# Designing a nanobody against a Vagococcus iron-sulfur cluster biosynthesis family protein

Target: MRLTITEAVLEKLGEKITPDAALYLDFIDGDSPGYQGAISCTLAVAFRFLIVTEDKEQPAFDLYQTKLTSNVGEIGVKASSLRYLEDEMRLDFNPSTYRYQLKGDSGILADQVAIECM

Starting nanobody (both chains numbered sequentially): QVQLVESGGGLVQAGGSLRLSCTASGYSIEFYALAWYRQAPGKERELVAAILGETYAKYADSVKGRFTISRDNTKNTVSLQMDSLKPEDTAVYYCNAFYLRPGRERSEQFWGQGTQVTVSS

Computed backbone of the complex, before any changes:
């Protein structure tokens, strides 16, 4: 299972991707640590992409045991997120809507991905 | 275990050019982020350039427009083209590779032994 970070996303986030960072892809649910948005039946954002520096790493992130391969290293994923993912995915940026998107072979998996830098 | 070996350093006059190369052995660097750092005498090691994924490059402000980082995964190499060299670019240049990991294990990092670049006025 692979997540490619596109050039458009690297242009926006690449300065945060340093040797002391850890990366996570998260389908936002009740087990998602530190998410400040409301979880409701009308939730518009289903996924977040986390960049976590070493000094912000917490035991709660131990839930993200499954690893995706990527062009920037390994990305942690919770088991509860796996059912929403595909074998080949991209994290992309749509300049027309100013939104990050998760895309797979079936099309857009999420039209809006929250970016959280901690 | 990844081993990194730099080459291409030397003495050059100001305004000149050098091309540094770094070859990895042991593992493919395809999934690593690659970087060049430098350290001048009496100073801390500083990032010069990094390449993430295939083509995304970032540079220190002091080298933007003069230096170009590139990678060739088929040769397992990363290069730094250094143009319009200045005496203040004099330093030992280090190749670096890092591979991000989630959780407490943190990234793996590997360093070369360094290559001297000396820019005379």
């Amino acid at each position: 299972m692979r997540l490619t970070i596109t050039e458009a996303v690297l242009e926006k986030l690449g300065e945060k991707i340093t040797p002391d960072a850890a990366l996570y892809l998260d389908f936002i649910d009740g087990d998602s640590p530190g998410y400040q948005g409301a979880i409701s039946c009308t939730l518009a954002v289903a996924f977040r992409f986390l960049i976590v520096t070493e000094d912000k790493e917490q035991p709660a992130f131990d839930l993200y045991q499954t690893k995706l391969t990527s062009n920037v290293g390994e990305i942690g994923v919770k088991a509860s997120s796996l059912r929403y993912l595909e074998d080949e995915m991209r994290l992309d940026f749509n300049p027309s809507t100013y939104r990050y998107q998760l895309k797979g072979d079936s099309g857009i998996l999420a039209d809006q991905v929250a970016i959280e830098c901690m | 275990q990844v081993q990194l070996v730099e080459s291409g350093g030397g003495l050059v006059q100001a305004g000149g050019s050098l091309r540094l190369s770094c070859t990895a052995s042991g593992y493919s660097i395809e999934f690593y982020a690659l970087a060049w750092y430098r350290q001048a005498p009496g100073k801390e090691r500083e990032l010069v350039a990094a390449i993430l994924g295939e083509t995304y490059a970032k540079y220190a402000d002091s080298v933007k427009g003069r230096f170009t980082i590139s990678r060739d995964n088929t040769k397992n190499t990363v290069s730094l083209q250094m143009d319009s060299l200045k005496p203040e670019d004099t330093a030992v240049y280090y190749c670096n590779a890092f591979y991000l990991r989630p959780g407490r294990e943190r990234s793996e990092q590997f360093w070369g032994q360094g290559t001297q670049v000396t820019v005379s006025s």

All structures and binding effects here come from computation rather than experiment.

## 1. S107N

Problem: Binder S107, in CDR3, rests on target P19 and hydrogen-bonds to its backbone. What does asparagine do here?

Solution: Predicted binding is about the same, and serine stays. N107 bonds to the backbone of target P19 and A21 but no longer packs on P19, perhaps an even trade.

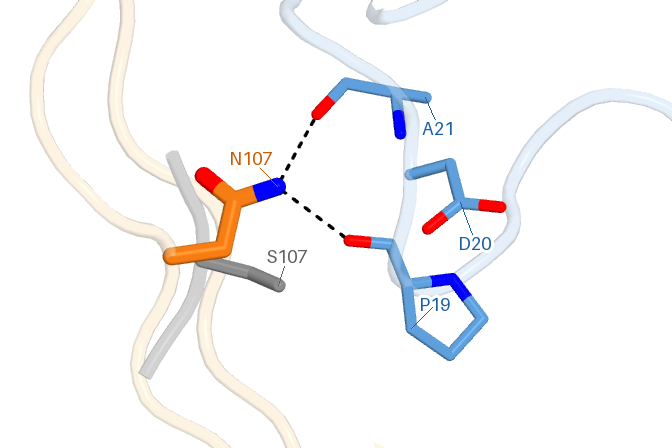
S107N beside target P19, D20 and A21, with the old side chain gray, the new one orange and target residues blue. Only one of the repeated predictions is pictured each time, with dashes for its possible hydrogen bonds; some don't hold up in repeat predictions, and the text doesn't count them.

## 2. L100Y

Problem: Binder L100 packs against target P19 and L23 and pairs backbones with E74. How does tyrosine compare?

Solution: The variant is predicted to bind more tightly and becomes the best design so far. Y100 packs on target I17, T18, P19, A21 and V72, hydrogen-bonds to the I17 and T18 backbone, and pairs backbones with both V72 and E74. The larger ring probably fills space left open along this loop.

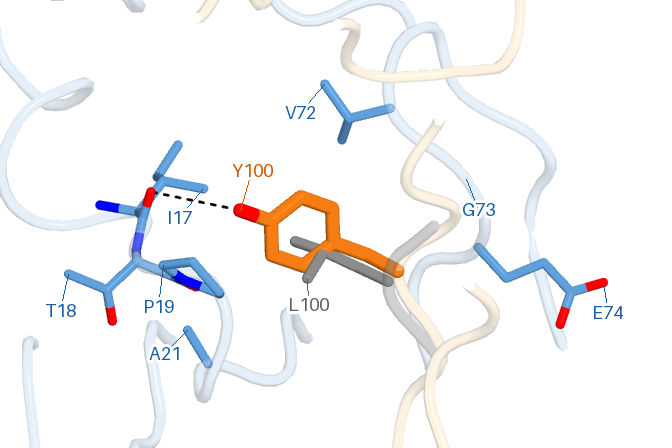
L100Y among target I17, T18, P19, A21, V72 and E74.

## 3. F98W

Problem: In the design carrying Y100, binder F98 lies against target P19. What happens with a larger ring?

Solution: The predicted effect is strongly negative, and no reliable pose emerges. Tryptophan may crowd the binder's Y100, which occupies the same target loop.

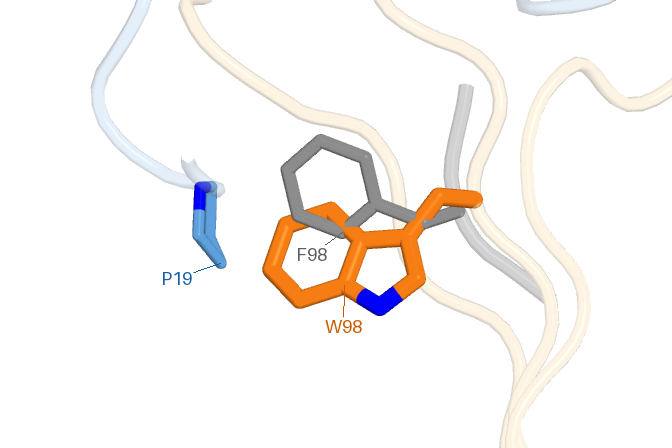
F98W near target P19, with the variant laid onto the earlier pose.

## 4. G53L

Problem: Binder G53, in CDR2, only grazes target E7, L10 and N71. What does adding a side chain do?

Solution: This variant is far inferior by the score and cannot be placed with confidence. Leucine may lack room, or the loop may need a backbone shape that favors glycine.

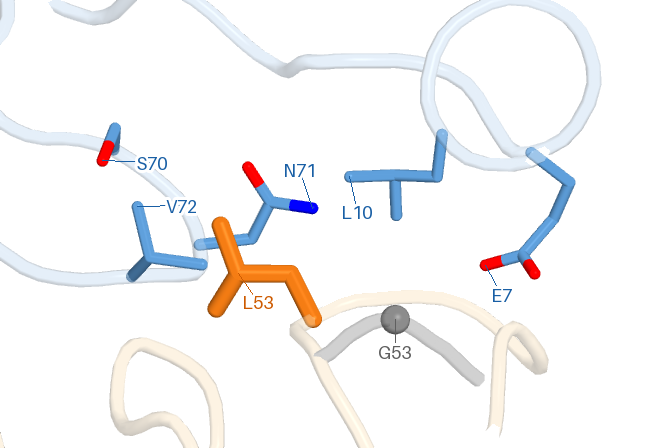
G53L near target E7, L10, N71 and V72, with the variant laid onto the earlier pose.

## 5. L52W

Problem: Binder L52 sits against the hydrophobic target residues L10 and I17. How does tryptophan fare?

Solution: It is predicted to bind much more weakly, with no dependable pose. The chemistry suits this patch, so size is the likelier difficulty.

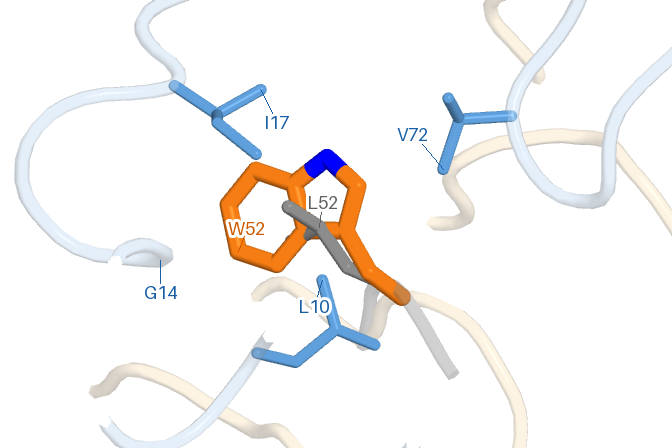
L52W near target L10, G14, I17 and V72, with the variant laid onto the earlier pose.

## 6. Y32L

Problem: Binder Y32, in CDR1, makes only marginal contact with target N71 and V72. What follows from replacing it with leucine?

Solution: The predicted effect is large and negative, and the pose becomes uncertain. Such slight contacts do not explain this; the ring may support the binder's own loops.

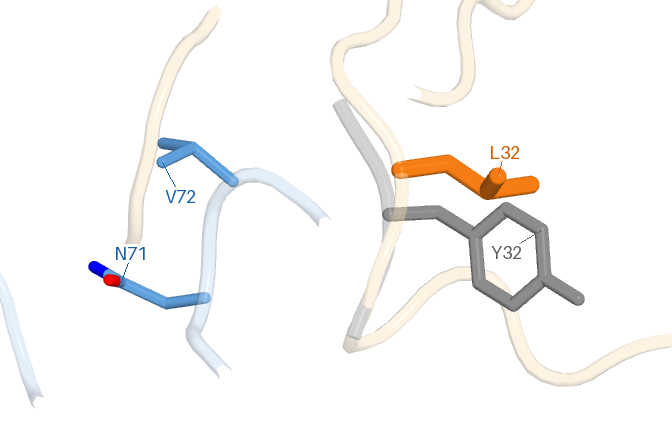
Y32L beside target N71 and V72.

## 7. T55N

Problem: Binder T55 hydrogen-bonds to target E7 through both backbone and side chain. How does another polar residue compare?

Solution: Asparagine is far inferior by the score. Only the backbone bond survives, and binder K58 loses its packing on target E15. Threonine's hydroxyl seems better placed to meet the E7 carboxylate.

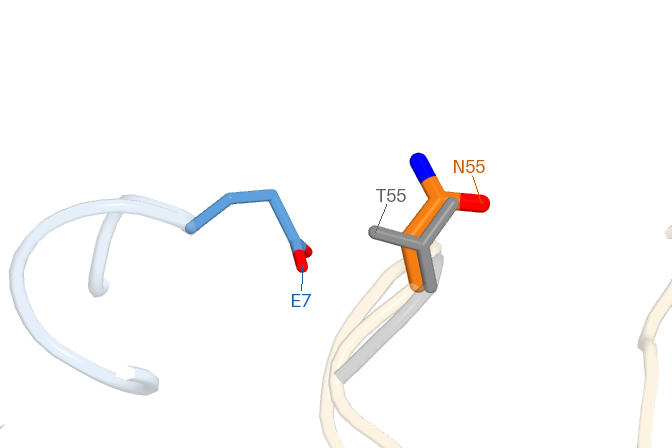
T55N beside target E7.

## 8. Y100W

Problem: Binder Y100 covers target I17, T18, P19, A21 and V72, with several hydrogen bonds. What does tryptophan do?

Solution: Predicted binding is essentially unchanged, so tyrosine stays. W100 retains most of the packing and the bonds to target T18 and E74, but loses those to I17 and V72. Covering the loop may matter more than any one bond.

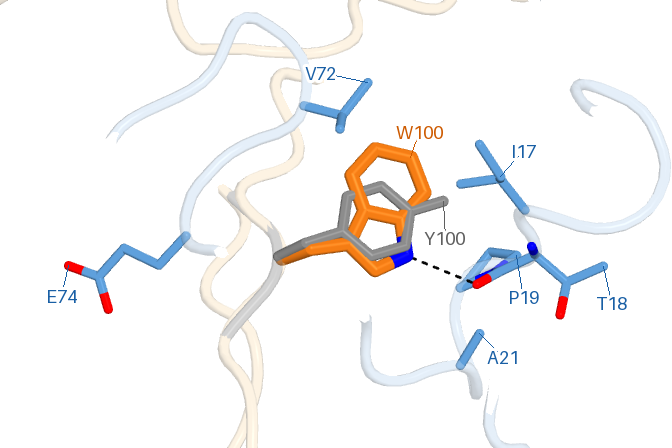
Y100W among target I17, T18, P19, A21, V72 and E74.

## 9. Y32F

Problem: Binder Y32 brushes target N71 and V72. What happens if it loses only its hydroxyl?

Solution: The predicted effect is positive, and F32 joins Y100 in the best design so far. The contacts are unchanged and offer no explanation. Given the leucine result, this position may prefer an aromatic ring with no polar tip.

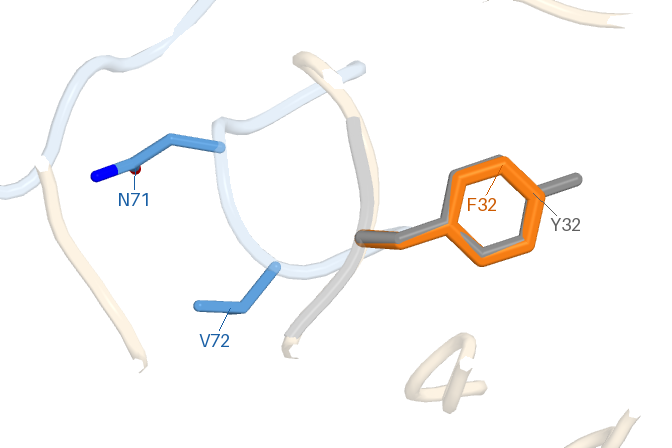
Y32F beside target N71 and V72.

## 10. A33G

Problem: Binder A33 also lightly touches target N71 and V72. What does removing its methyl group do?

Solution: The variant is predicted to bind far more weakly. G33 has no lasting target contact, and the salt bridge from binder E30 to target R2 disappears, as does the packing of binder F31 and L52 on target T69 and L10. Glycine may loosen CDR1 and its surroundings.

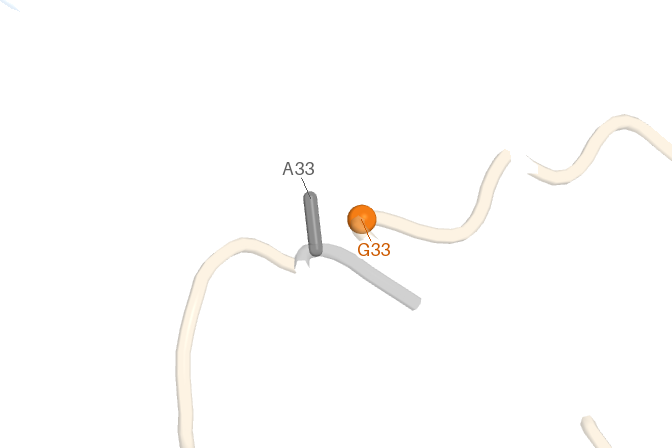
A33G, with no target residue close enough to be drawn.

## 11. F98S

Problem: Binder F98 presses its ring against target P19. How does a small polar residue fare?

Solution: Serine is far inferior by the score. It makes no sustained contact, the pose shifts, and CDR1 loses its links to target R2, T69 and G73. A ring against the proline probably helps position the binder.

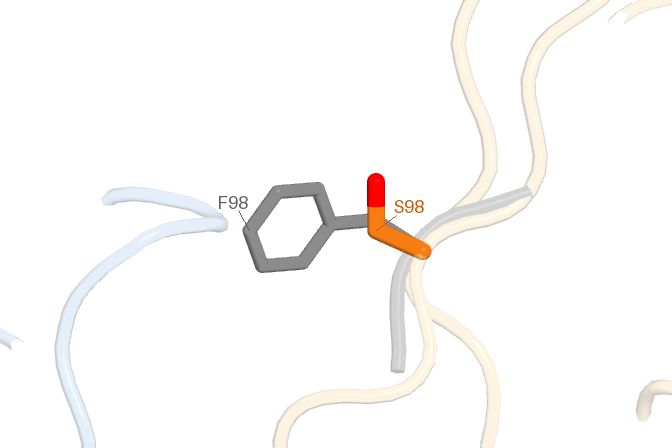
F98S, with the old binder laid onto the new pose and no target residue close enough to be drawn.

## 12. Y56N

Problem: Binder Y56 lies along the target helix at L10, E11 and G14, hydrogen-bonding to E7 and E15. What does asparagine do here?

Solution: The predicted effect is strongly negative, with no trustworthy pose. Asparagine can form hydrogen bonds, but is probably too short to cover the helix and reach E15.

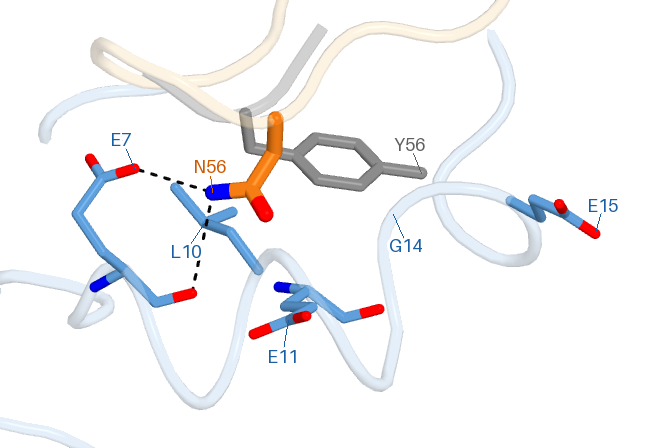
Y56N beside target E7, L10, E11, G14 and E15.

## 13. K58H

Problem: Binder K58 hydrogen-bonds to the backbone of target G14 and I17 and packs on E15. How does histidine compare?

Solution: Histidine is predicted to bind much more weakly and keeps no consistent target contact. Lysine's reach and positive charge likely suit the exposed carbonyls at the helix end.

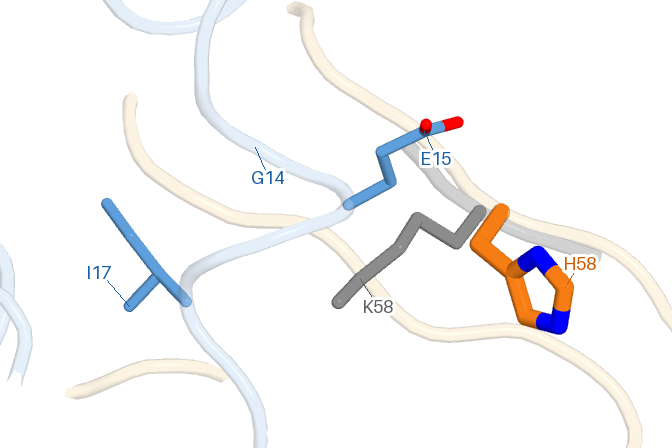
K58H near target G14, E15 and I17.

## 14. E30Y/F32S/Y56I/P102G

Problem: Binder E30 forms a salt bridge with target R2, F32 grazes N71 and V72, Y56 covers the helix, and P102 packs on Y24, K67 and E74 to G76. What do four changes do together?

Solution: The variant is far inferior by the score and has no reliable pose. It removes a charge, two aromatic rings and a rigid proline, so no single change can be blamed.

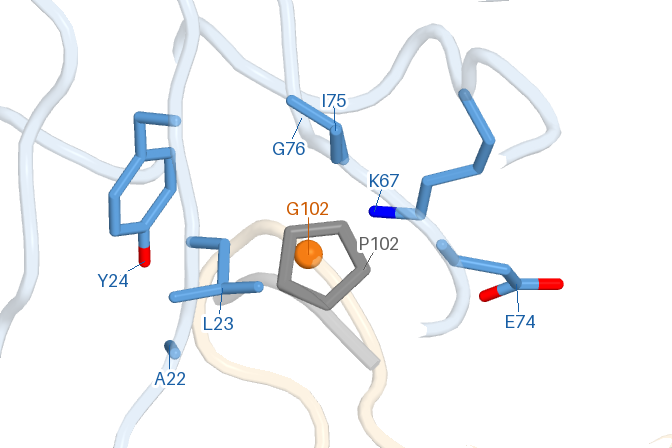
P102G near target Y24, K67, E74, I75 and G76.

## 15. A33L/Y56L/Y100H/G103E

Problem: Binder A33 brushes target N71 and V72, Y56 covers the helix, Y100 covers the loop around P19, and G103 bonds through its backbone to Y24. How does this combination fare?

Solution: The predicted effect is large and negative, leaving the placement uncertain. Shrinking two broad contacts while enlarging two small residues may spoil the fit, though their shares cannot be separated.

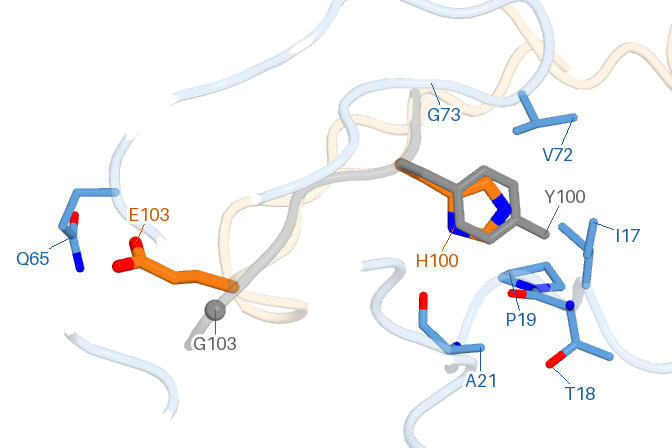
Y100H and G103E near target I17, T18, P19, A21, Q65 and V72.

## 16. F31K/Y100Q/P102I/G103R

Problem: Binder F31 packs on target T69 and pairs backbones with G73, Y100 covers the P19 loop, P102 spans Y24, K67 and E74 to G76, and G103 bonds to Y24. What do these replacements do?

Solution: The variant is predicted to bind far more weakly. The pose shifts: K31 meets target E74, Q100 hardly touches the loop, and I102 packs only on K67, while R103 keeps the Y24 bond. Lost packing at several positions is a plausible cause.

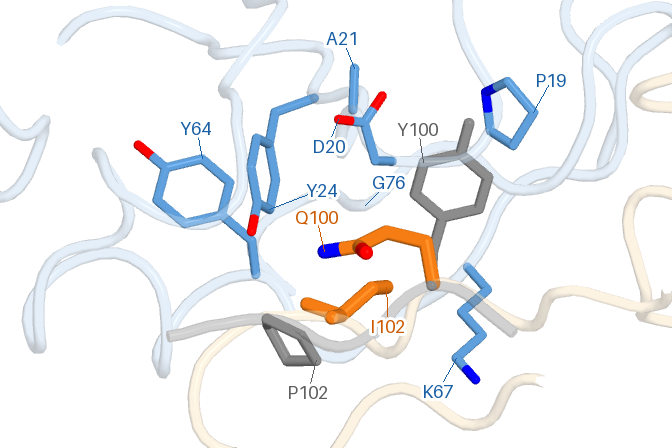
Y100Q and P102I near target P19, A21, Y24, K67 and G76, with the old binder laid onto the new pose.

## 17. Y99W/Y100V/P102W/R104I

Problem: Binder Y99 packs on target G73 and hydrogen-bonds to E74, Y100 and P102 pack on either side of E74, and R104 touches P59 and forms a salt bridge with D62. What if all four become hydrophobic residues of other shapes?

Solution: The result is far inferior by the score, and no convincing pose is found. Lost polar partners and altered CDR3 shape could both contribute.

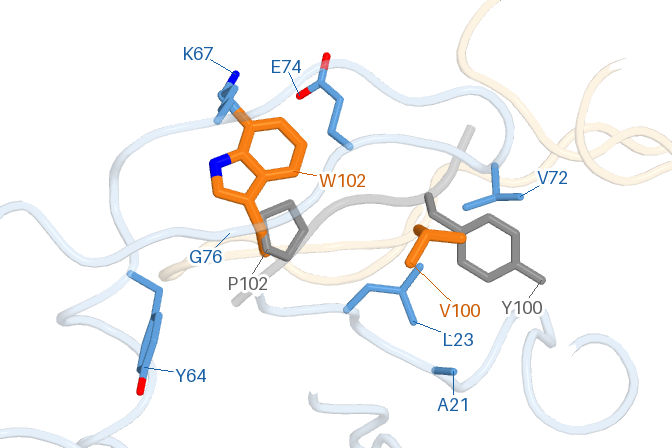
P102W and Y100V near target A21, L23, K67, V72, E74 and G76.

## 18. P102I

Problem: Binder P102 nestles against target Y24, K67, E74, I75 and G76. What does isoleucine do on its own?

Solution: The predicted effect is strongly negative. I102 keeps all these contacts, adding target Q65 and a backbone bond to E74, but binder Y99 loses its E74 bond and L52 leaves target I17. Proline's rigidity probably matters more than extra contact.

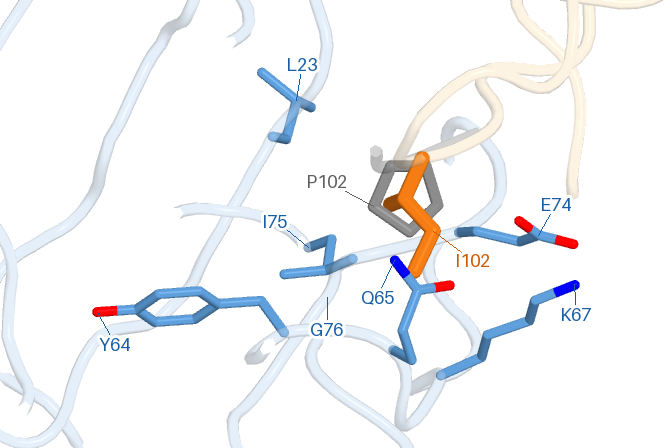
P102I among target Q65, K67, E74, I75 and G76.

## 19. F98W/Y100L/R101K/Q109Y

Problem: Binder F98 rests on target P19, Y100 covers the surrounding loop, R101 forms a salt bridge with E74, and Q109 has no regular contact. What is the joint effect of these changes?

Solution: The variant is predicted to bind more tightly and is carried forward. W98 packs on target I17, T18 and P19, while L100 covers P19, A21, L23 and V72 and keeps both backbone pairings. K101 packs on E74 without the salt bridge, and Y109 packs on P19 and bonds to its backbone. F98W alone fared badly beside Y100, so leucine may make room for it, though no variant isolates this.

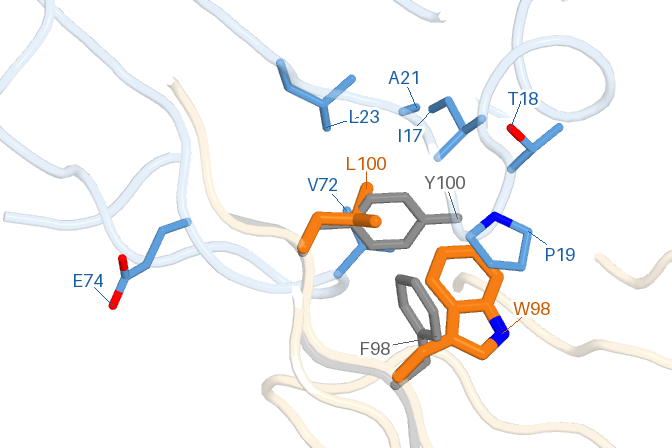
Y100L and F98W among target I17, T18, P19, A21, L23, V72 and E74.

## What this target wants from a binder

Variant 19 is the best overall, with a confidently modelled interface, and is predicted to bind much more tightly than the start. It carries Y32F/F98W/R101K/Q109Y, with position 100 back at leucine.

Final sequence: QVQLVESGGGLVQAGGSLRLSCTASGYSIEFFALAWYRQAPGKERELVAAILGETYAKYADSVKGRFTISRDNTKNTVSLQMDSLKPEDTAVYYCNAWYLKPGRERSEYFWGQGTQVTVSS

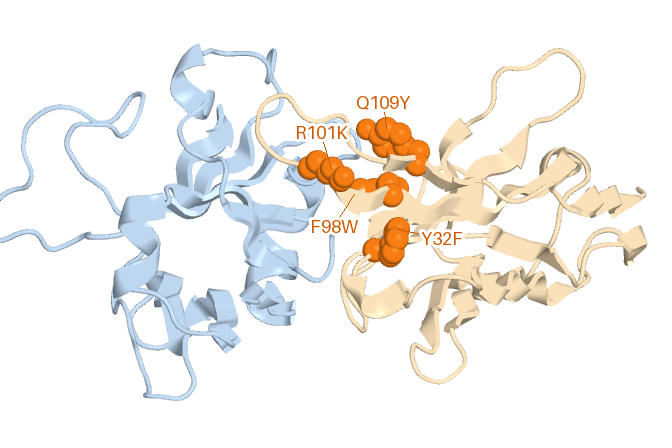
The final complex, with the target pale blue, the binder pale orange and side chains that differ from the start as orange spheres.

The predictions favor broad hydrophobic cover of the target loop around P19: an aromatic residue at binder position 98, with either a large ring at 100 beside F98, or leucine in the combination with W98 and Y109. Along the target's V72 to G76 stretch, they favor backbone pairing from binder positions 31 and 100, and a rigid proline at 102.

At the target helix, they favor CDR2 as it began: leucine at 52, glycine at 53, threonine's hydroxyl at 55, tyrosine at 56 and lysine at 58. In CDR1, they favor F32 and A33, although both make little contact. The binder's salt bridges from E30 to target R2 and from R104 to target D62 persist, but neither is tested alone.

The predictions argue against bulk at binder positions 52 and 53, shorter replacements at 56 and 58, losing the ring at 32 or 98, and placing W98 beside Y100.